# Shaping a nanobody interface with an actinomycete protein

The starting design is a 119-residue nanobody (VHH) that rests all three CDR loops on its target, a septum formation-related domain-containing protein from Actinomycetes.

Starting design: QVQLAETGGGLVQPGGARTLSCAASESTLPPVSMGWYRQAPGKPRELVAEISFLKLKNYGDSLKGRFTISRDNAANTVNLQMNNLAPEDTALYYCNALQPEDGRLRDYWGQGTQVTVSS

Target: MSDGETNESAVVPCSEPHGYEVYHEFELADGEFPGSEAIQEEVLDKCVPEFGTFVGLAYEESSLDLTWYEPTQESWDSGNDRLVQCLVLDPAGDVEGSLEGAAR

Here is the predicted structure of the unmutated complex.
């Protein structure tokens, strides 16, 4: 059962069509699971500025969008998961190649 | 799997207002965006409004100024405020959510809620 539960969705090569791309990662502080509001604040603080650096256009001006992967209560407790992955995507559909420097 | 629950449809008089609400549940990740599409009988489904998690908004071409979308990220809820309604706004309104899954983006749809503007 656990062998079939991998995080392979985050490792699709950019040379193939993909729906999103990891452009930044950071870890949440150890301790109690912070909850969605606190994680959202970290995302605003850490993912949004890095979007502008990666894409070449500020998030608010871009036609691209972002989301993120975050720990669940279960992965936090049982897997010691602290990782937040910032994801960039094109809402129009899958892309080939990296969105780095796309400036759109 | 994400499930979308729509409320707020019904009969409204011309010139009136109505708020549609949609809540997303059963999601392990926040939807990238949520929004509303509509379909009148015999017409293609068209975008009404969509809003990203960080609250950037996009509206259908002819709907700006009358409709306003908003999103409560903590509740995974999106609301559509519709003002100055006209008979041409009569349609089945569908909630939509764009969700990251398995390296791809997937669209999820609600069952639709009918808005009927009486003539």
């Amino acid at each position: 059962m656990s062998d079939g539960e991998t995080n392979e969705s985050a490792v699709v090569p950019c040379s193939e069509p993909h729906g999103y791309e990891v452009y930044h990662e950071f870890e949440l502080a150890d301790g109690e699971f912070p909850g969605s509001e606190a994680i959202q604040e970290e995302v605003l603080d850490k993912c949004v500025p890095e979007f502008g650096t990666f894409v070449g256009l500020a998030y608010e001006e871009s036609s691209l969008d972002l989301t993120w992967y975050e720990p669940t209560q279960e992965s936090w407790d049982s897997g010691n998961d602290r990782l937040v992955q910032c994801l960039v995507l094109d809402p129009a559909g899958d892309v080939e190649g990296s969105l780095e420097g796309a400036a759109r | 799997q994400v499930q979308l629950a729509e409320t707020g449809g019904g009969l409204v008089q011309p010139g009136g207002a109505r708020t549609l609400s949609c809540a997303a549940s059963e999601s392990t990740l926040p939807p990238v965006s949520m929004g509303w599409y509509r379909q009148a009988p015999g017409k293609p489904r068209e975008l009404v409004a969509e809003i990203s998690f960080l609250k950037l908004k996009n509206y259908g071409d002819s709907l700006k100024g009358r409709f306003t979308i908003s999103r409560d990220n903590a509740a995974n809820t999106v609301n559509l405020q519709m003002n100055n309604l006209a008979p041409e706004d009569t349609a089945l309104y569908y909630c939509n959510a764009l969700q990251p899954e398995d390296g791809r983006l997937r669209d999820y749809w609600g069952q639709g809620t009918q808005v009927t503007v009486s003539s």

All structures and binding effects here are inferred by computation, not observed. Numbering is sequential along each chain and follows no antibody scheme.

In CDR1, L29, P30 and V32 lie across target strand residues D65, T67, W68, Y69 and L89. In CDR2, S52 hydrogen-bonds to target Y59, while F53, L54 and L56 cover target Q40, L44, Y59, L66 and W68. CDR3 reaches target G19 and Y20, and its R104 forms a salt bridge with target D94.

Each candidate makes substitutions in the template, the best binder so far.

## The strand and its flanking loops

What does P30→I + P100→I do, given that P30 rests on target W68 and P100 on target Y20 and T67?

Result: The modelled interface improves greatly, and this candidate becomes the template. The binder shifts, placing I30 against target T67 and Y69 and I100 against Y20. Binder P31 gains a backbone hydrogen bond to target T67, and L54 reaches target Q40 and W68. Removing rigid prolines may let the loops settle, though neither substitution is tested alone.

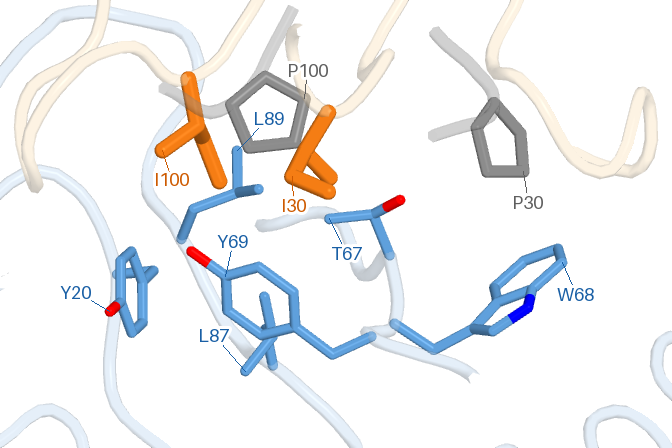
P30→I and P100→I near target Y20, T67 and Y69, with old side chains gray, new ones orange and target residues blue. These views use one predicted model apiece and draw its polar contacts as dashes; the discussion ignores those that don't recur across predictions.

Binder V32 touches target L89, and S52 hydrogen-bonds to target Y59. How does V32→S + S52→L fare?

Result: It is predicted to be very harmful, so the template stays. In a shifted pose, S32 hydrogen-bonds to target D65, and L52 meets target D65 and P91. Leucine cannot reproduce serine's side-chain bond to Y59, and its hydrocarbon may sit poorly beside an aspartate.

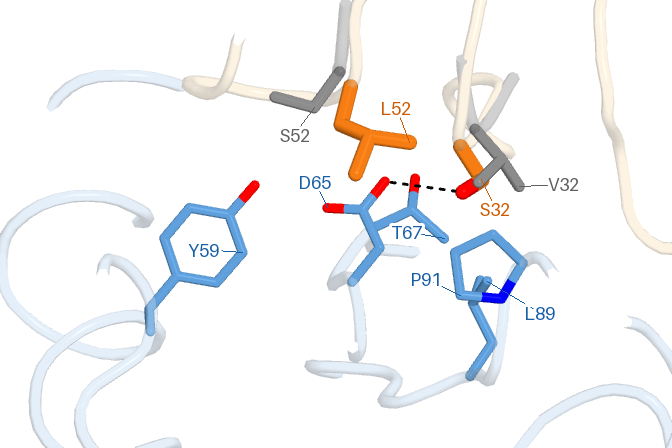
V32→S and S52→L near target Y59, D65, L89 and P91.

Binder K57 hydrogen-bonds to the target backbone at Y59, S62 and L64, while R104 engages target P17 and D94. What follows from K57→I + R104→Y?

Result: The candidate underperforms badly in silico and is dropped. The pose moves, I57 has no lasting contact, and Y104 only grazes target G19. Losing two positive, hydrogen-bonding side chains probably costs much on this acidic target.

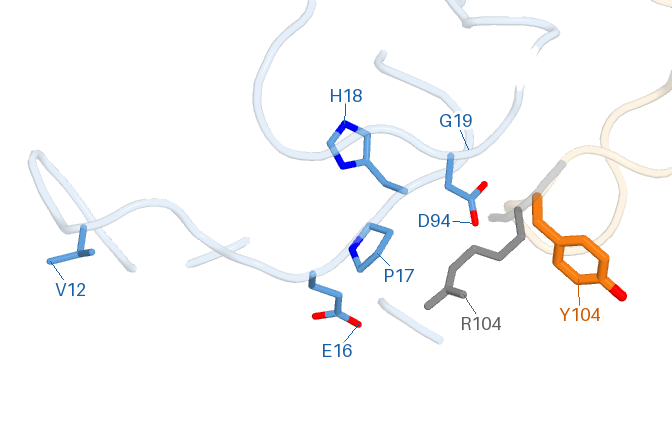
R104→Y near target P17, G19 and D94.

What about L56→K + G103→D + L105→N? Binder L56 touches target L44 and Y59, G103 shares a backbone hydrogen bond with target G19, and L105 contacts target G19, G93 and D94.

Result: The trio is predicted to boost binding and enters the template. As the pose shifts, K56 bonds to the target backbone at S62 and L64, while K57 leaves target Y59. D103 keeps the backbone bond, and N105 adds bonds to the target backbone at G19 and D90. Satisfying exposed backbone groups plausibly outweighs a new closeness between binder E50 and the like-charged target D65.

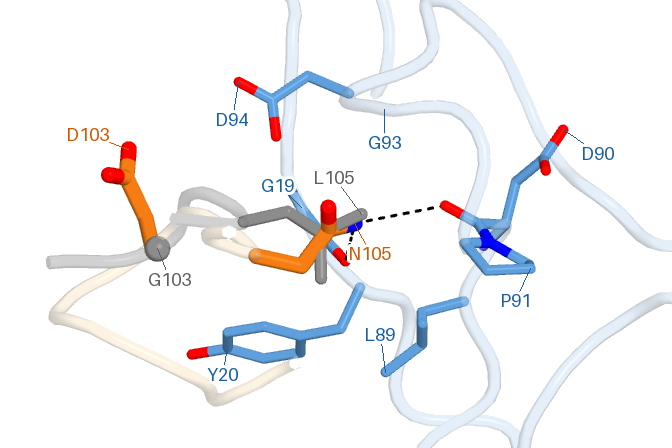
G103→D and L105→N near target G19, Y20, D90 and D94.

## The helices and the P91 loop

Binder E50 sits near target D65, L54 nestles among target Q40, L44, Y59 and W68, and D107 skims target P91. How does E50→Q + L54→H + D107→L compare?

Result: The modelled interface deteriorates sharply, and the template stands. No reliable pose emerges, so contacts cannot supply a reason. Polar histidine may be a poor fit for L54's largely hydrophobic surroundings.

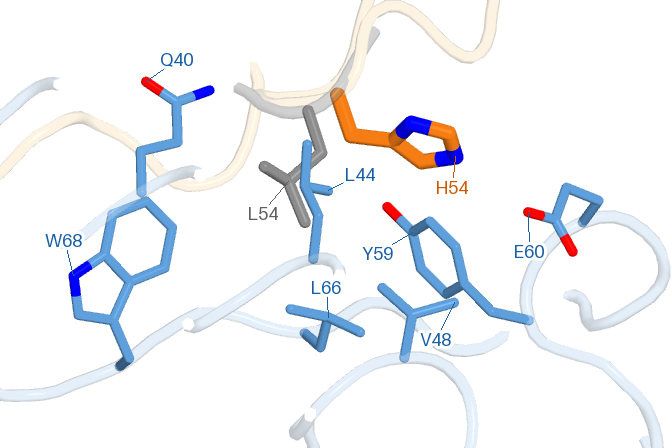
L54→H among target Q40, L44, Y59 and W68.

What happens with K56→D + L98→V, where K56 bonds to the target backbone at S62 and L64 and L98 leans on target P91?

Result: This pair is predicted to diminish binding greatly and is discarded. The binder cannot be placed with confidence. Aspartate cannot donate lysine's hydrogen bonds and may repel target E60, though shortening L98 could also matter.

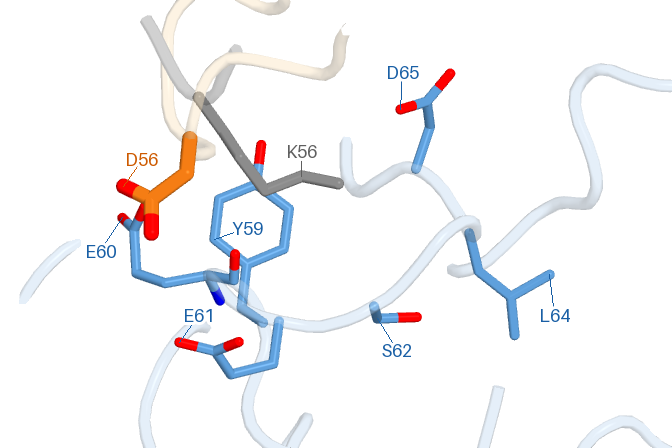
K56→D, with the variant laid onto the template's pose, near target Y59, E60, S62 and L64.

Binder N58 hardly reaches target S62, while N105 bonds to the target backbone at G19 and D90. What is the effect of N58→D + N105→I?

Result: The candidate underperforms in silico, leaving the template in place. I105 still touches target G19 and L89 but loses the asparagine's hydrogen bonds, and D58 finds no stable partner. The missing bonds and extra negative charge are both plausible costs.

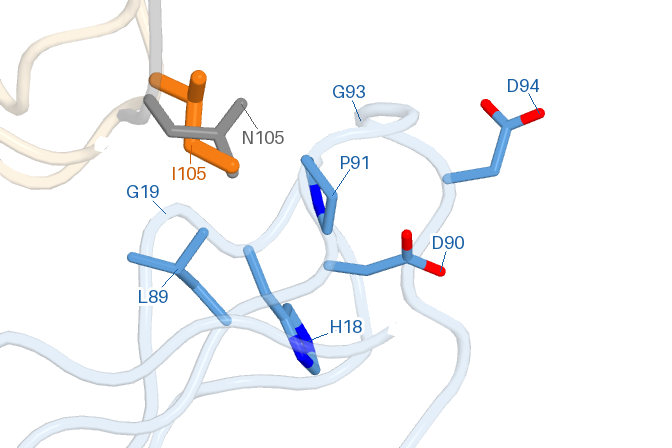
N105→I near target G19, L89 and D90.

With N58 and D107 only brushing target S62 and P91 respectively, what does N58→K + D107→H do?

Result: It is predicted to be helpful, and both substitutions are carried forward. K58 forms a salt bridge with target D65 and bonds to the backbone of target S63, while H107 bonds to that of target P91. Turning marginal contacts into polar pairings probably helps, as may the more positive charge.

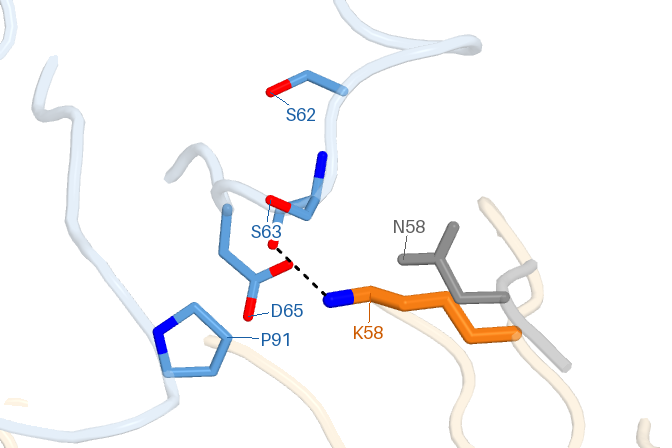
N58→K near target S62, S63 and D65.

Binder L98 rests on target P91, and N105 bonds to the target backbone at G19 and D90. How does L98→N + N105→F turn out?

Result: Predicted binding diminishes steeply, so neither is kept. F105 lies against target L89, P91 and G93 without those two bonds. N98 scarcely reaches target P91, and H107 loses its bond there. The aromatic packing apparently cannot replace what is lost.

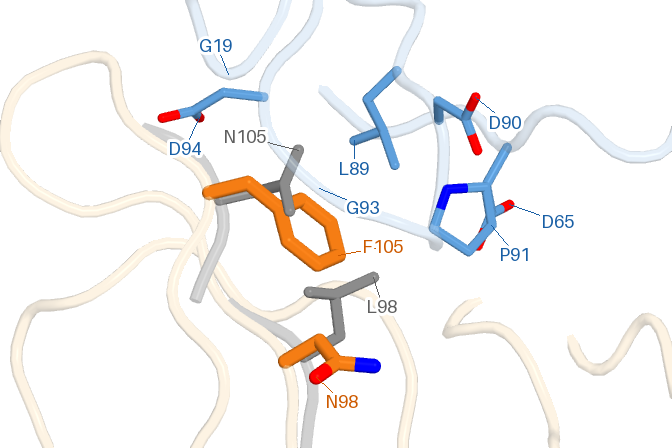
L98→N and N105→F near target G19, L89, D90 and P91.

What comes of P31→L + K56→I + R104→S? The P31 backbone bonds to target T67, K56 bonds to the target backbone at Y59, S62 and L64, and R104 pairs with target D94.

Result: The combination is predicted to be very harmful and is set aside. L31 loses steady contact, I56 touches target V48, Y59 and E60 without hydrogen bonds, and S104 offers target D94 a hydrogen bond in place of a salt bridge. Removing the two charged anchors is the likeliest cause.

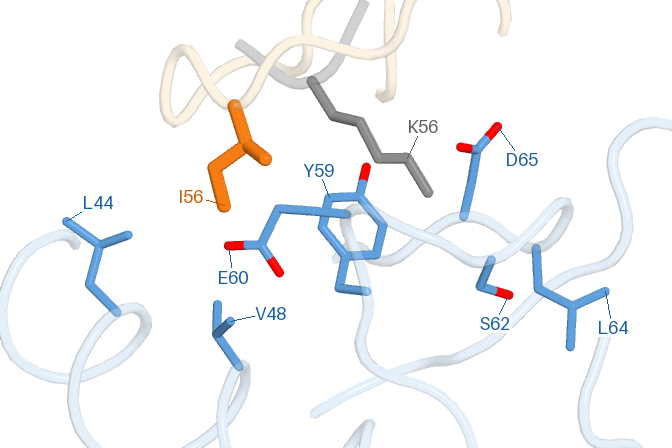
K56→I near target V48, Y59, E60 and S62.

Binder V32 lies on target D65, T67 and L89, L54 meets target Q40, L44, Y59 and W68, and D102 grazes target Y20 and Y69. What does V32→F + L54→T + D102→E bring?

Result: The modelled interface deteriorates severely, and the template is retained. Without a dependable pose, any explanation is tentative: phenylalanine may crowd the strand, and threonine may be too small and polar to replace L54.

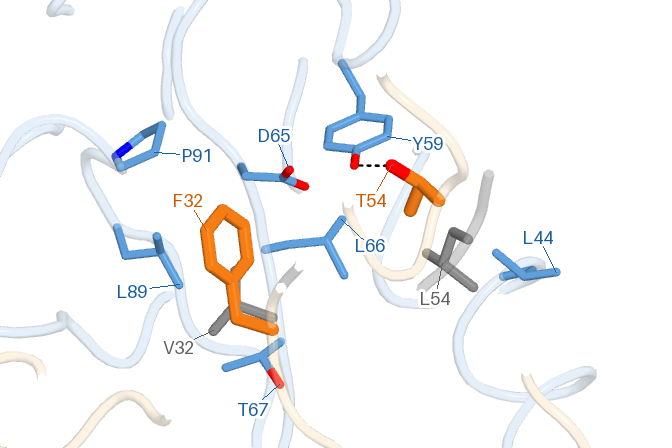
V32→F and L54→T near target L44, Y59, T67 and L89.

Binder K56, K58 and N105 all hydrogen-bond to the target backbone, and K58 also pairs with target D65. How does K56→L + K58→Y + N105→L perform?

Result: It underperforms by a wide margin in silico and is dropped. The binder shifts, leaving L56 and Y58 without steady partners. L105 touches target G19, L89, P91 and G93 but lacks the bonds to G19 and D90. These sites seem to favor the original hydrogen-bond donors over hydrophobic bulk.

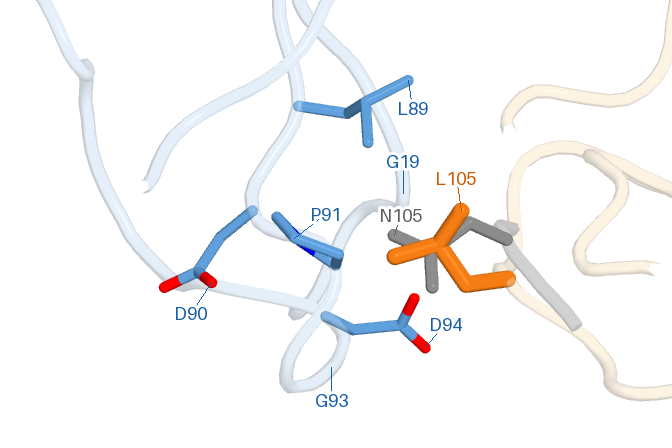
N105→L near target G19, L89, P91 and G93.

## Around Y20, T67 and D94

What does I100→L + D102→S do, when I100 touches target Y20 and L89 and D102 skims target Y20 and Y69?

Result: The pair is predicted to diminish binding, and the template holds. L100 keeps both contacts and adds target T67, S102 remains peripheral, and binder N105 slips off target L89. These small changes do not clearly explain the outcome.

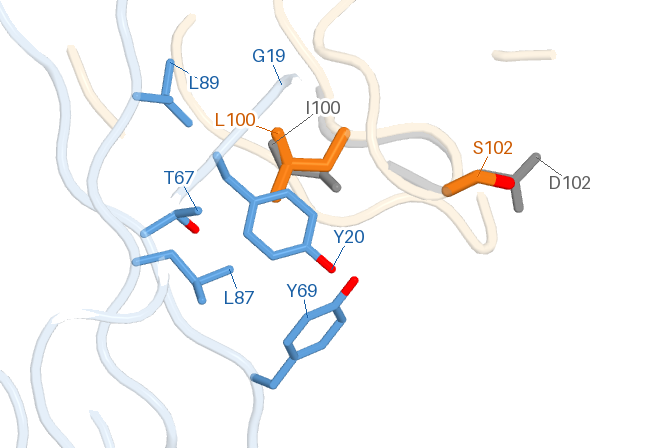
I100→L and D102→S near target Y20, T67, Y69 and L89.

Binder I30 lies against target T67 and Y69, and R104 forms its salt bridge with target D94. What follows from I30→E + R104→H?

Result: It is predicted to be harmless but no real gain, so the template stays. E30 makes no lasting contact, and P31 loses its bond to target T67. H104 both touches and hydrogen-bonds to target D94. This suggests that those CDR1 contacts are dispensable and that histidine can stand in for arginine.

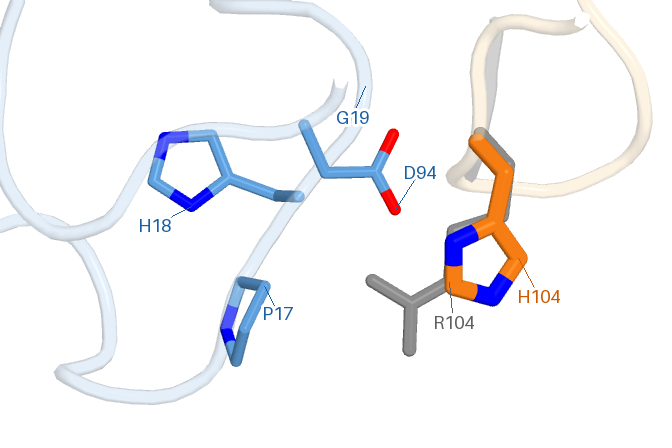
R104→H near target P17, G19 and D94.

How does P31→L + H107→D fare, given that P31 bonds through its backbone to target T67 and H107 to the backbone of target P91?

Result: Predicted binding is about unchanged, and the candidate is not adopted. Both bonds disappear, while I30 moves onto target W68, F53 reaches target Q40 and I100 meets target T67. The new packing may compensate, or the bonds may contribute little.

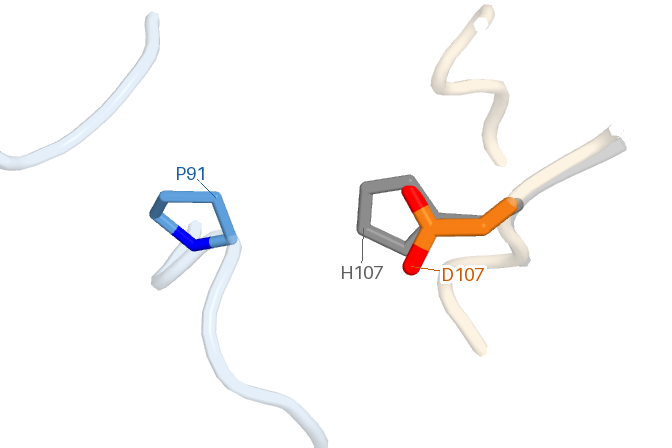
H107→D beside target P91.

Binder P31 bonds to target T67, F53 rests on target W68, and Q99 has no steady partner. What is the effect of P31→F + F53→V + Q99→Y?

Result: The candidate outperforms the template in silico and replaces it. F31 keeps the backbone bond, V53 touches target T67 as well as W68, and Y99 makes no steady contact. Valine may fit the strand more closely, but the contacts change little and no substitution is isolated.

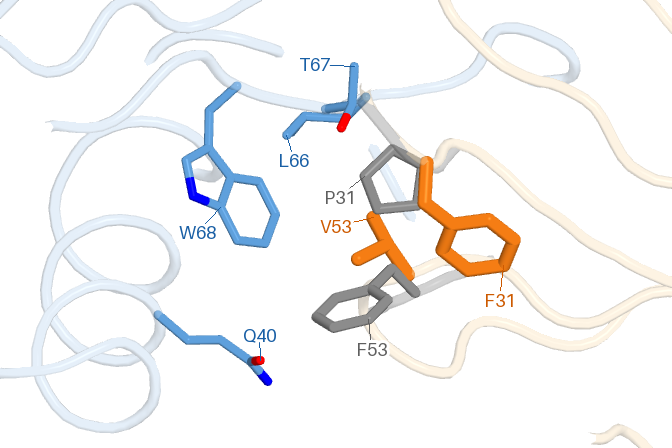
P31→F and F53→V near target T67 and W68.

What about V53→F + L98→R + R104→S, where V53 touches target T67 and W68, L98 touches target P91, and R104 pairs with target D94?

Result: The modelled interface deteriorates greatly, and the template is kept. F53 meets target Q40 and W68, R98 stays on target P91, and S104 hardly reaches target D94. Binder I30 and F31 also lose their strand contacts. Similar CDR1 losses are tolerated in other candidates, so the missing salt bridge is a likelier contributor.

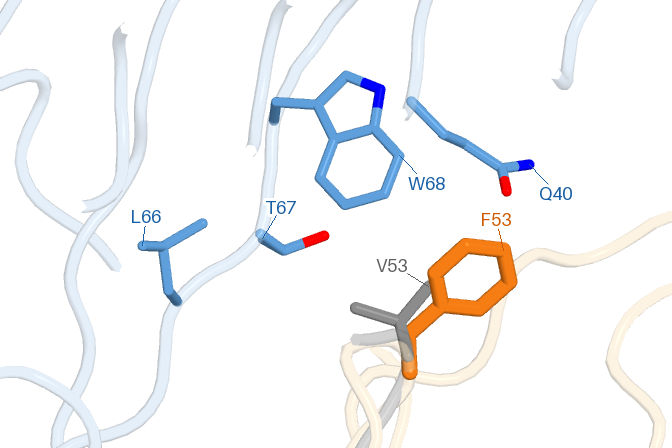
V53→F near target Q40, T67 and W68.

## The whole interface

The best design carries P30→I + P31→F + F53→V + L56→K + N58→K + Q99→Y + P100→I + G103→D + L105→N + D107→H. It far outperforms the starting design in silico, and its interface is predicted with confidence.

Final design: QVQLAETGGGLVQPGGARTLSCAASESTLIFVSMGWYRQAPGKPRELVAEISVLKKKKYGDSLKGRFTISRDNAANTVNLQMNNLAPEDTALYYCNALYIEDDRNRHYWGQGTQVTVSS

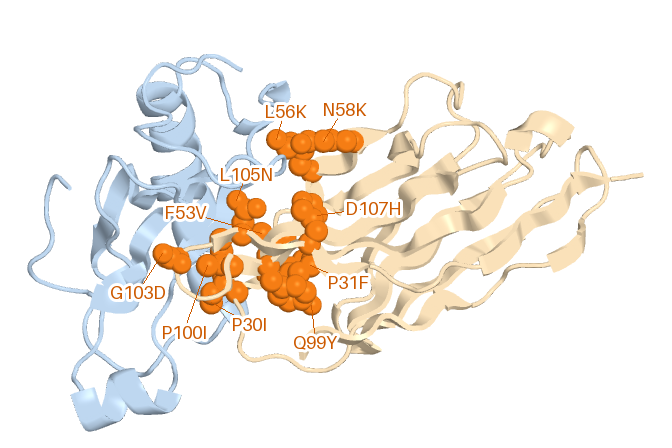
The final complex, with the target pale blue, the binder pale orange and side chains that differ from the start as orange spheres.

The predictions favor a hydrophobic center bordered by hydrogen-bond donors, although grouped substitutions leave each position's share uncertain. In the center, binder L54 fits among target L44, Y59, L66 and W68, compact V32 and V53 cover the strand, L98 meets target P91, and I100 meets target Y20.

At the borders, they favor serine at binder position 52 for target Y59, lysine at 56 for the target backbone at Y59, S62 and L64, and asparagine at 105 for that at G19 and D90. Position 104 does best reaching target D94 with arginine, or possibly histidine. Binder K58 and H107 are predicted to help together, but K58 is not among the final contacts, and positions 30, 31 and 107 tolerate change.

The predictions argue against hydrophobic replacements at binder positions 56 and 105, polar ones at 54, bulk at 32 or 52, and serine or tyrosine at 104. They also disfavor acidic side chains at 56 and 58, near target E60 and D65.